Designing a nanobody against EngB

The target is the probable GTP-binding protein EngB from Archaeoglobus fulgidus.

Target sequence: MKVKEVIFAGRSNVGKSTLFSALFKFEVRKGKKPGTTIRPNSFQVGSVIFTDLPGFGYVSGYSRNFSERVKDFVVEYIETNARRIVASVEVIDASSFLEIAERWEKRGYIPVEIEMFEFLNDVTPRVFLAANKMDKVDDITNLNKIAEMLGMQPPWEKWRHVIYPVCAKKGEVSALKRDLKQYLLSLNLRDAAKAFR

Starting nanobody, numbered sequentially along the chain: EVQLVESGGGLVQPGGSLTLSCAASGFIIFPSRRAWYRQAPGKKRELVAAINLFGSTDYMDSVKGRFTISRDNAKNSVYLQMNSLRAEDTAVYYCARIRSLTRKASSWGQGTLVTVSS

Computed backbone of the complex, before any changes:
């Protein structure tokens, strides 16, 4: 019986581990100290592995070389395991993404979240975007700008099959949980449904 | 499947102008980096111009000031305006997307020939 995989990717500090805990009955351990060993954290339910990949991007107190090594690991992991990856979940911090992206835009750079989203859409068959920390977003129409920066033409509502506004710390993840579970069921991966809270 | 189709090539005299177009189909989202490459007979394919999702551009030195890359995300299209054309601009021009995360061009068109000759 072939093993399938669902991966979670995102920048450090976007609430990816909190989202993982809000979606699933099982927890993954935090990764090891940065600068030592870079590895995914995962659990398996039935024929499905649920993988929390290391957070990429700049983290205060760590070198740029470390951040690049993490990014390289994540890309290589995804390419190596592409055959078994049936879904990817990218997590972004919706409360800070626009401000950070606009600073990088003025310098002519693309934030790694945008590059990762494009990569996941190219190499995995189904991408879910979790726009986390929505409790810190006063105006939901900010998702129009976020969608546009991720290469999706506004209005964001036409992308509800891709963009999932969530608040992981409050457990407000119901649309994402429902659609991810339904997707796995549509692939006849019924035992994996037991992973969900 | 992503398909890229270049058009607008042709024969033009030195000092002339052409506009190349690249239409894309099959993308669900707009690629973050689009590019034009060219390949002259007997030479390696070289990057001519690139544009990112925010409109930031980069050009090879020999075309800077003469060529302008632009994009229209609503039409899923990229353009190359070529002015003050020279004989050394003669090449087959290809549009591509670049995956910045892997630094690889990931999709290519079949190319459009530009000939600059008297």
């Amino acid at each position: 019986m072939k093993v399938k995989e669902v991966i979670f990717a995102g920048r450090s500090n976007v609430g990816k581990s909190t989202l993982f805990s809000a979606l699933f009955k099982f927890e993954v351990r935090k990764g090891k100290k940065p600068g030592t060993t870079i590895r995914p954290n995962s659990f398996q339910v039935g024929s499905v592995i649920f993988t929390d990949l290391p957070g990429f991007g700049y983290v205060s107190g760590y070198s740029r070389n470390f951040s690049e090594r993490v990014k390289d690991f994540v890309v290589e992991y995804i390419e190596t395991n592409a055959r078994r990856i049936v879904a990817s979940v990218e997590v972004i911090d919706a409360s800070s993404f626009l401000e950070i992206a606009e600073r990088w835009e003025k310098r002519g750079y693309i934030p790694v979240e945008i590059e990762m989203f494009e990569f996941l859409n190219d190499v995995t068959p189904r991408v879910f975007l979790a726009a986390n920390k929505m409790d810190k977003v006063d105006d939901i129409t900010n998702l129009n700008k976020i969608a546009e920066m991720l290469g999706m033409q506004p209005p964001w509502e036409k992308w509800r099959h891709v963009i999932y506004p969530v608040c992981a710390k409050k457990g407000e993840v119901s649309a994402l949980k429902r659609d991810l579970k339904q997707y796995l069921l549509s692939l006849n991966l019924r035992d994996a449904a037991k992973a969900f809270r | 499947e992503v398909q890229l189709v270049e058009s607008g090539g042709g024969l033009v005299q030195p000092g002339g102008s052409l506009t190349l177009s690249c239409a894309a189909s099959g993308f669900i989202i707009f690629p973050s980096r689009r590019a034009w490459y060219r390949q002259a007979p007997g030479k390696k394919r070289e990057l001519v111009a690139a544009i990112n999702l925010f409109g930031s551009t980069d050009y090879m030195d020999s075309v800077k000031g003469r060529f302008t890359i632009s994009r229209d995300n609503a039409k899923n299209s990229v353009y190359l305006q070529m002015n003050s054309l020279r004989a050394e601009d003669t090449a087959v021009y290809y549009c591509a997307r670049i995956r910045s995360l892997t630094r690889k061009a990931s999709s290519w068109g079949q190319g459009t020939l530009v000939t600059v000759s008297s």

Every structure and outcome here is computed rather than measured.

How do the binder replacements I28->E, L53->Y and L101->W affect recognition of the target? Predicted recognition suffers badly. In the starting design, binder I28 rests on target W159, binder L53 on target M149, and binder L101 among target K71, V75, E115, M116 and F119. Added charge or bulk may disturb these largely nonpolar contacts, but the variant has no reliable pose to inspect. The starting design remains the current lead.

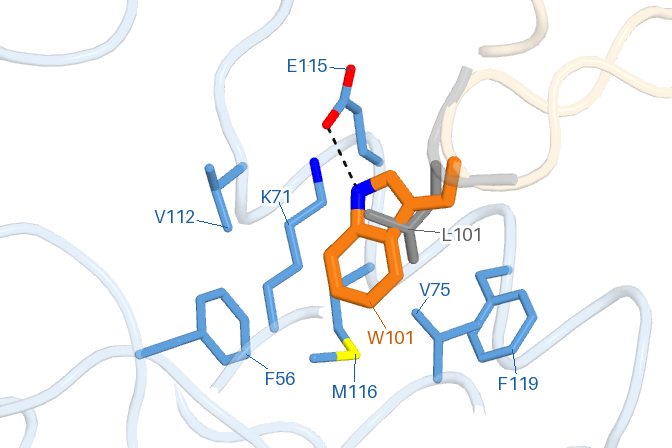
L101->W, with the old side chain gray, the new one orange, and target residues including V75, M116 and F119 blue. Only one of the repeated predictions is pictured each time, with dashes for its possible hydrogen bonds; the discussion ignores those that don't recur across predictions.

Will the target be bound less tightly after L53->W, F54->R and S100->K? Yes, far less tightly, the prediction says. Binder F54, in CDR2, lies against target E105, I110, P111 and M149, a mostly hydrophobic patch that may suit a ring better than arginine. The variant cannot be placed with confidence, so the cause stays uncertain.

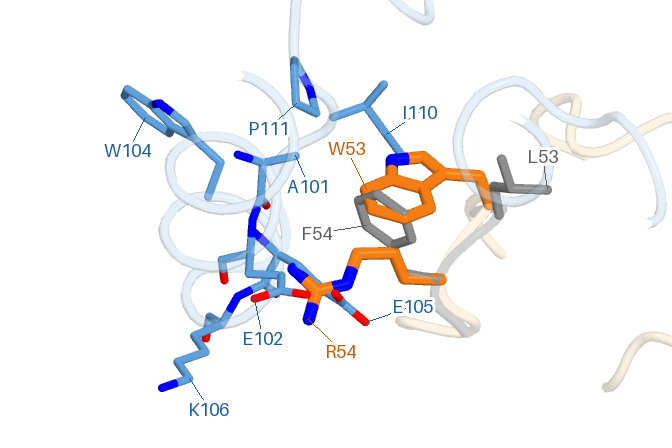
L53->W and F54->R, laid onto the earlier pose, with target E105, I110 and P111.

What would you predict for target engagement after F30->A, R33->K and S100->R? Probably weaker engagement. Binder R100 gains a salt bridge with target E115, but binder position 30 gives up its backbone hydrogen bond to target G151 and meets E118 instead. Binder I29 also leaves G151, and position 33 has no steady contact either way. The losses in CDR1 may outweigh the new bridge.

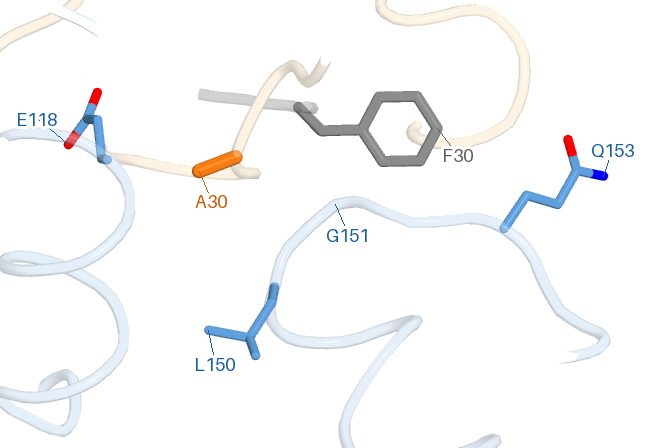
F30->A with target E118, L150 and G151.

Could you say whether I29->L, R99->F and L101->V are likely to hurt the interaction? Yes, they are predicted to hurt it. Binder I29 nestles against target F117, E118, N121, G151 and M152, whereas leucine only grazes L150 and G151. Binder F99 reaches target E118 and F119 but forfeits the salt bridge to D122, and the shorter V101 misses target M116. New contacts elsewhere apparently fail to compensate.

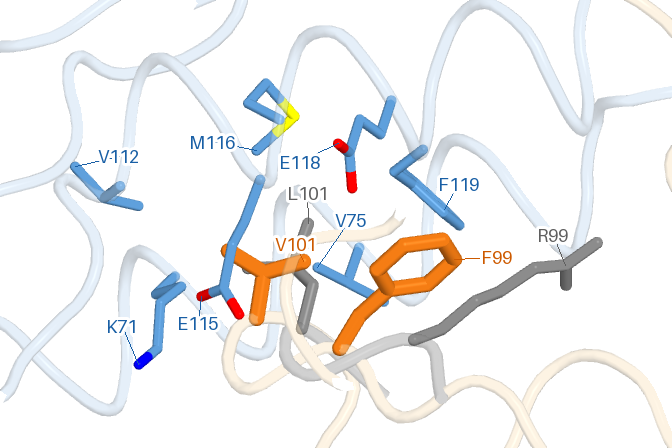
L101->V and R99->F with target M116, E118 and F119.

If the current lead acquires P31->I and S100->L, which way does binding move? Upward, in the prediction. Binder P31 only brushes target E118, while isoleucine settles against I114, E118 and L150. Binder L100 keeps serine's contact with target E115, adds I110, I114 and E118, and hydrogen-bonds to E118 through its backbone. The pose shifts, bringing binder F27 and I28 onto target F117. Better coverage of the hydrophobic surface around I114 plausibly explains the gain, and both replacements carry forward.

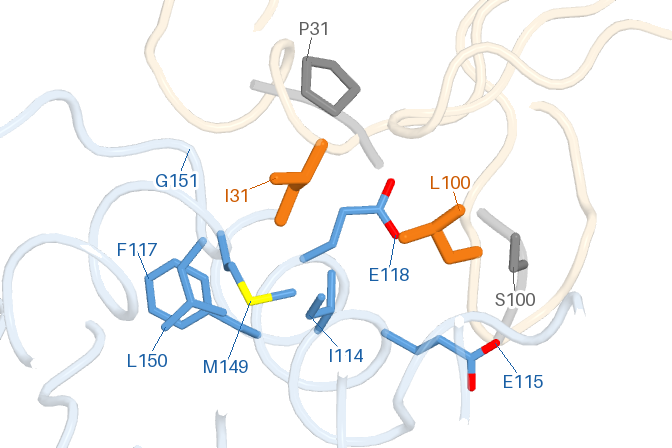
S100->L and P31->I with target I114, E115, E118 and L150.

Suppose someone swaps in R33->K, S56->R and L101->M. Is that an upgrade? No, predicted binding is more of a wash. Binder M101 touches the same target residues as leucine, and position 33 still has no steady partner. Binder R56 gains hydrogen bonds to the target backbone at E105 and K106, while binder T102 loses target F119. The current lead stays as it is.

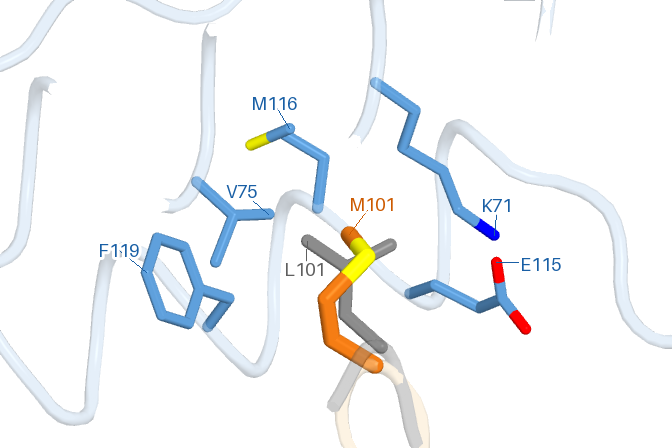
L101->M with target K71, V75, M116 and F119.

Can you work out what R99->S, L101->V and S106->N do to recognition? It suffers greatly in the model. Serine at binder position 99 scarcely reaches target D122, so the salt bridge disappears, and binder V101 loses target K71 and M116. Binder position 106, previously without a partner, now hydrogen-bonds to D122, but that seems a poor exchange for shortening two CDR3 side chains.

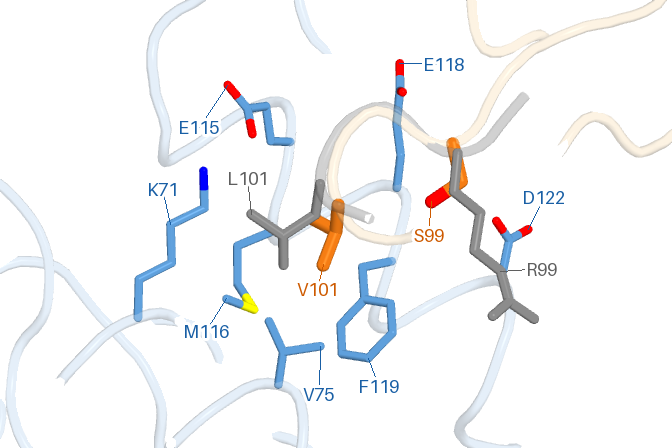
L101->V and R99->S with target K71, M116 and D122.

Will the target be held less tightly after L53->M, F54->W and L101->M? No, the computed binding is tighter. Binder M53 keeps target I110 and I114 and adds M149. Binder W54 retains target E105 and I110, trades P111 for G108, and hydrogen-bonds to the Y109 backbone, which phenylalanine's ring cannot do. Binder N52 also gains a hydrogen bond to target G108. Since M101 keeps leucine's contacts, CDR2 is the likelier source of the gain. All three replacements enter the current lead.

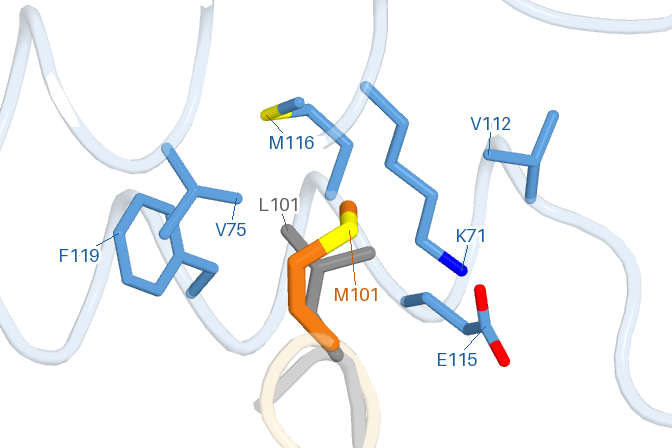
L101->M with target V75, E115, M116 and F119.

What consequence for engagement do you expect from W54->R, S56->T and M101->Q? Much weaker engagement is predicted. No dependable pose emerges, so we can only reason from what is removed: the binder's tryptophan ring on target I110, and its nonpolar methionine beside target V75, M116 and F119. Polar substitutes may suit neither patch. Binder S56 has only a faint contact with target G108 to lose.

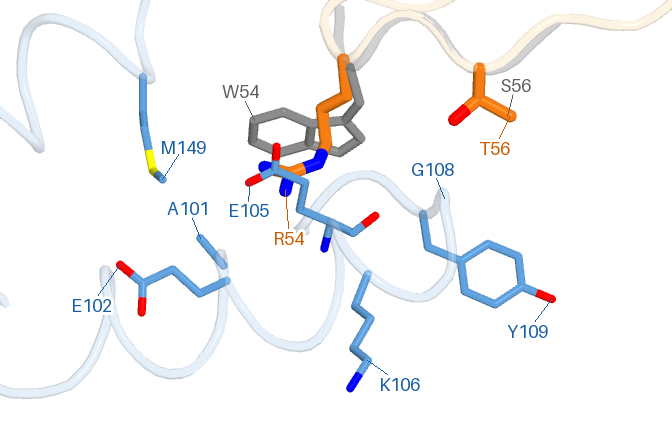
W54->R and S56->T, laid onto the earlier pose, with target E105, G108 and Y109.

Would you expect S32->K and L100->K to hurt the interaction? Yes, the modelled harm is large. Binder S32 hydrogen-bonds to target E118; lysine instead stretches across I110, I114 and E118 to the L150 backbone. Binder K100 keeps only a trace of leucine's contacts, at target E115. The pose shifts, and binder F27 and I28 leave target F117. Even with glutamates nearby, this partly hydrophobic surface seems a poor home for the lysines.

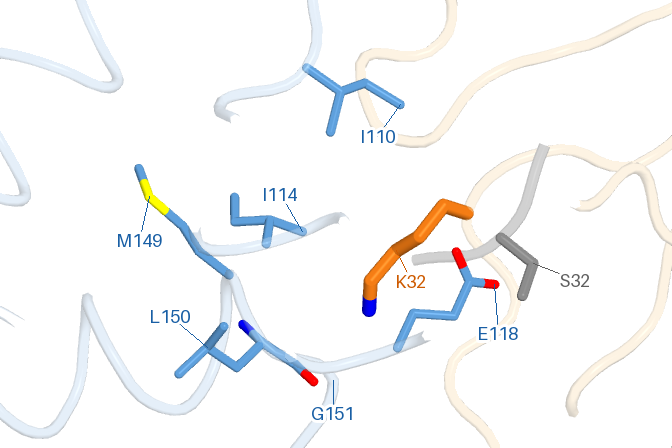
S32->K with target I110, I114, E118 and L150.

Imagine the current lead takes on F27->Y, W54->Q and S56->D. Where does binding go? Sharply downward, by prediction. These replacements add a hydroxyl to the binder ring on target F117 and M152, remove the ring on target I110, and put an acid near target G108. Any of them could contribute, and without a trustworthy pose the contacts cannot settle which.

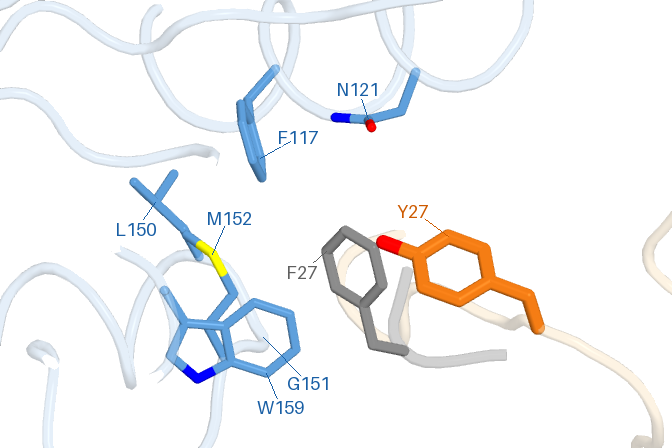
F27->Y, laid onto the earlier pose, with target F117, M152 and W159.

Suppose F30->L, I31->L and S32->M go in. Would binding get an upgrade? No, a predicted downgrade. In a shifted pose, binder M32 takes over target I114, E118 and L150 from position 31, which loses steady contact, and serine's hydrogen bond to E118 goes. Binder L30 gains a backbone hydrogen bond with target G151, while binder I29 displaces F27 from target F117 and M152. CDR1 appears to cover similar ground in a less favorable arrangement.

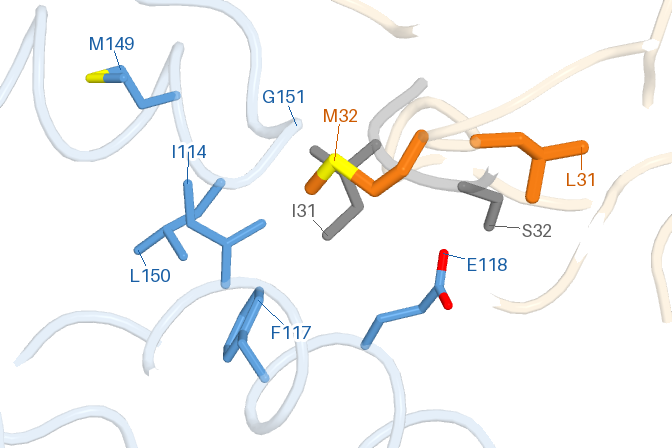
S32->M and I31->L with target I114, E118 and L150.

What effect do I31->V and S32->T have on recognition? Predicted recognition suffers severely. Binder V31 keeps target I114 and L150 but loses E118, while binder T32 preserves the hydrogen bond to E118 and presses against it. Binder F27 comes away from target F117 and M152. The loop may be sensitive to side-chain shape here, though these modest changes do not fully explain so large a drop.

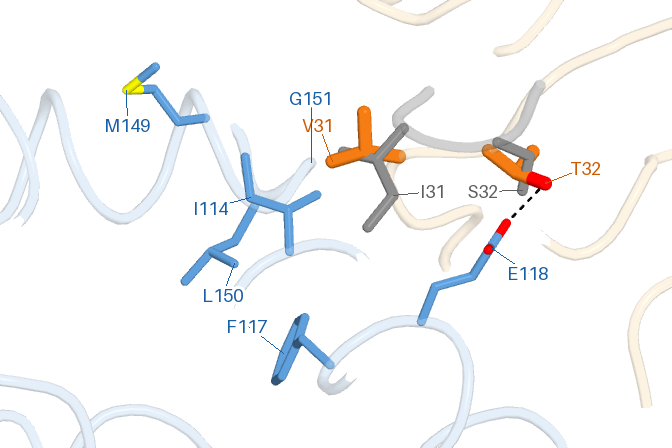
I31->V and S32->T with target I114, F117, E118 and L150.

Will binding be looser after F30->A and S56->R? No, it is predicted to be tighter. Binder A30 only skims target G151, where phenylalanine rested, and binder R56 extends serine's light touch on target G108 to E105, K106 and R107. These contacts do not explain the gain. Each replacement has appeared in an earlier trial that brought no improvement, so context seems to matter. Both join the current lead.

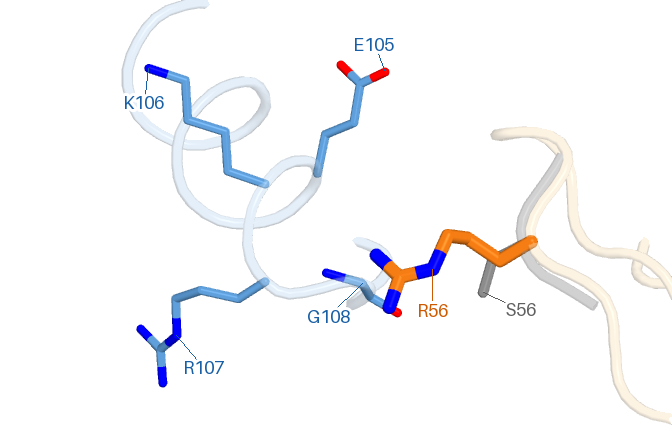
S56->R with target E105, K106, R107 and G108.

What is your forecast for engagement after W54->R and R99->V? Weaker engagement is expected. Binder R54 forms a salt bridge with target E105 but surrenders tryptophan's contacts with I110, I114 and M149 and its hydrogen bond to Y109. Binder V99 touches target F119 and D122 but loses arginine's salt bridges to E79 and D122. Either loss could be responsible.

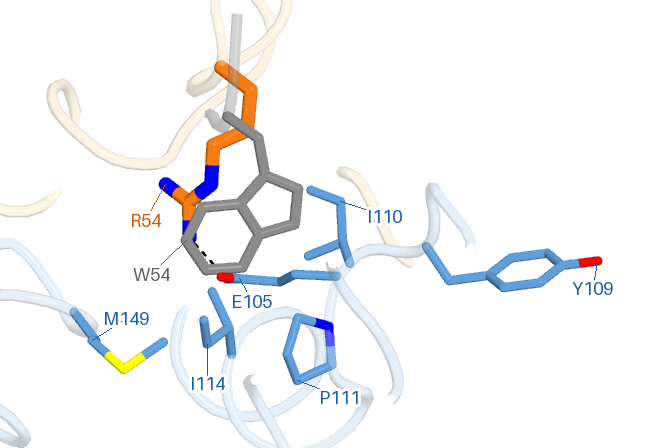
W54->R with target E105, Y109, I110 and M149.

Could you tell me whether I29->F, S32->A and R34->M are likely to hurt the interaction? No, they are predicted to help. Binder positions 29 and 34 have no steady target contact before or after, and A32 drops the hydrogen bond to target E118. Binder I28 gains target G151 and binder N52 regains target I110, while binder F27 loses contacts. An effect on loop shape is possible, but the contacts offer no clear explanation. All three replacements carry forward.

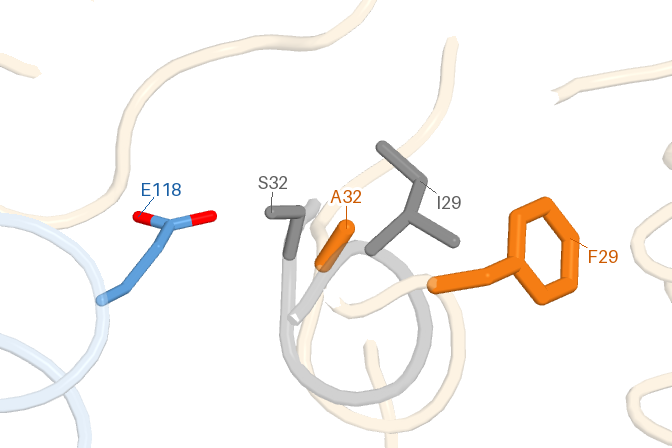
S32->A and I29->F with target E118.

That trial gives the best design overall, with far better predicted binding than the start. It carries I29->F, F30->A, P31->I, S32->A, R34->M, L53->M, F54->W, S56->R, S100->L and L101->M.

Final sequence: EVQLVESGGGLVQPGGSLTLSCAASGFIFAIARMAWYRQAPGKKRELVAAINMWGRTDYMDSVKGRFTISRDNAKNSVYLQMNSLRAEDTAVYYCARIRLMTRKASSWGQGTLVTVSS

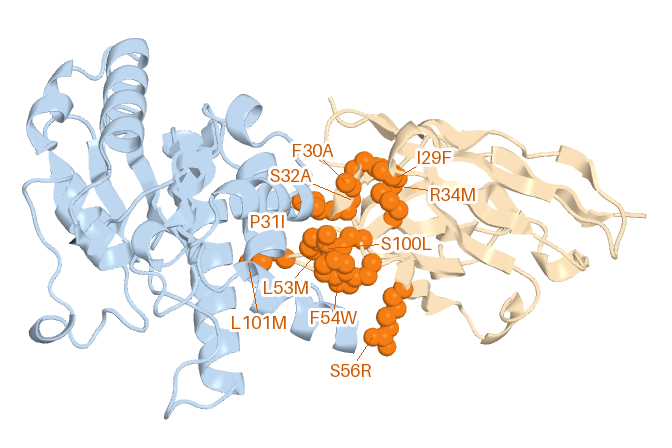
The whole final complex, with the target pale blue, the binder pale orange, and side chains that differ from the start as orange spheres.

So what does this target want? Because the replacements come in groups, each preference is an inference. The predictions favor hydrophobic coverage of target I110, I114 and L150, shared among binder I31, M53 and L100, with binder I28 on target F117. They favor an aromatic residue at binder position 54, where tryptophan also hydrogen-bonds to the target backbone, as nearby N52 does. At binder position 101 they favor leucine or methionine against target V75, M116 and F119, and at positions 97 and 99, arginines paired with target E118 and D122.

They also favor a small residue at binder position 32, where alanine or serine is accepted and designs with threonine, methionine or lysine fall behind. The changes to avoid in the binder, by these predictions, are removing the ring at 54 or the charge at 99, exchanging isoleucine at 31 for leucine or valine, putting a positive charge at 100, and using valine, glutamine or tryptophan at 101.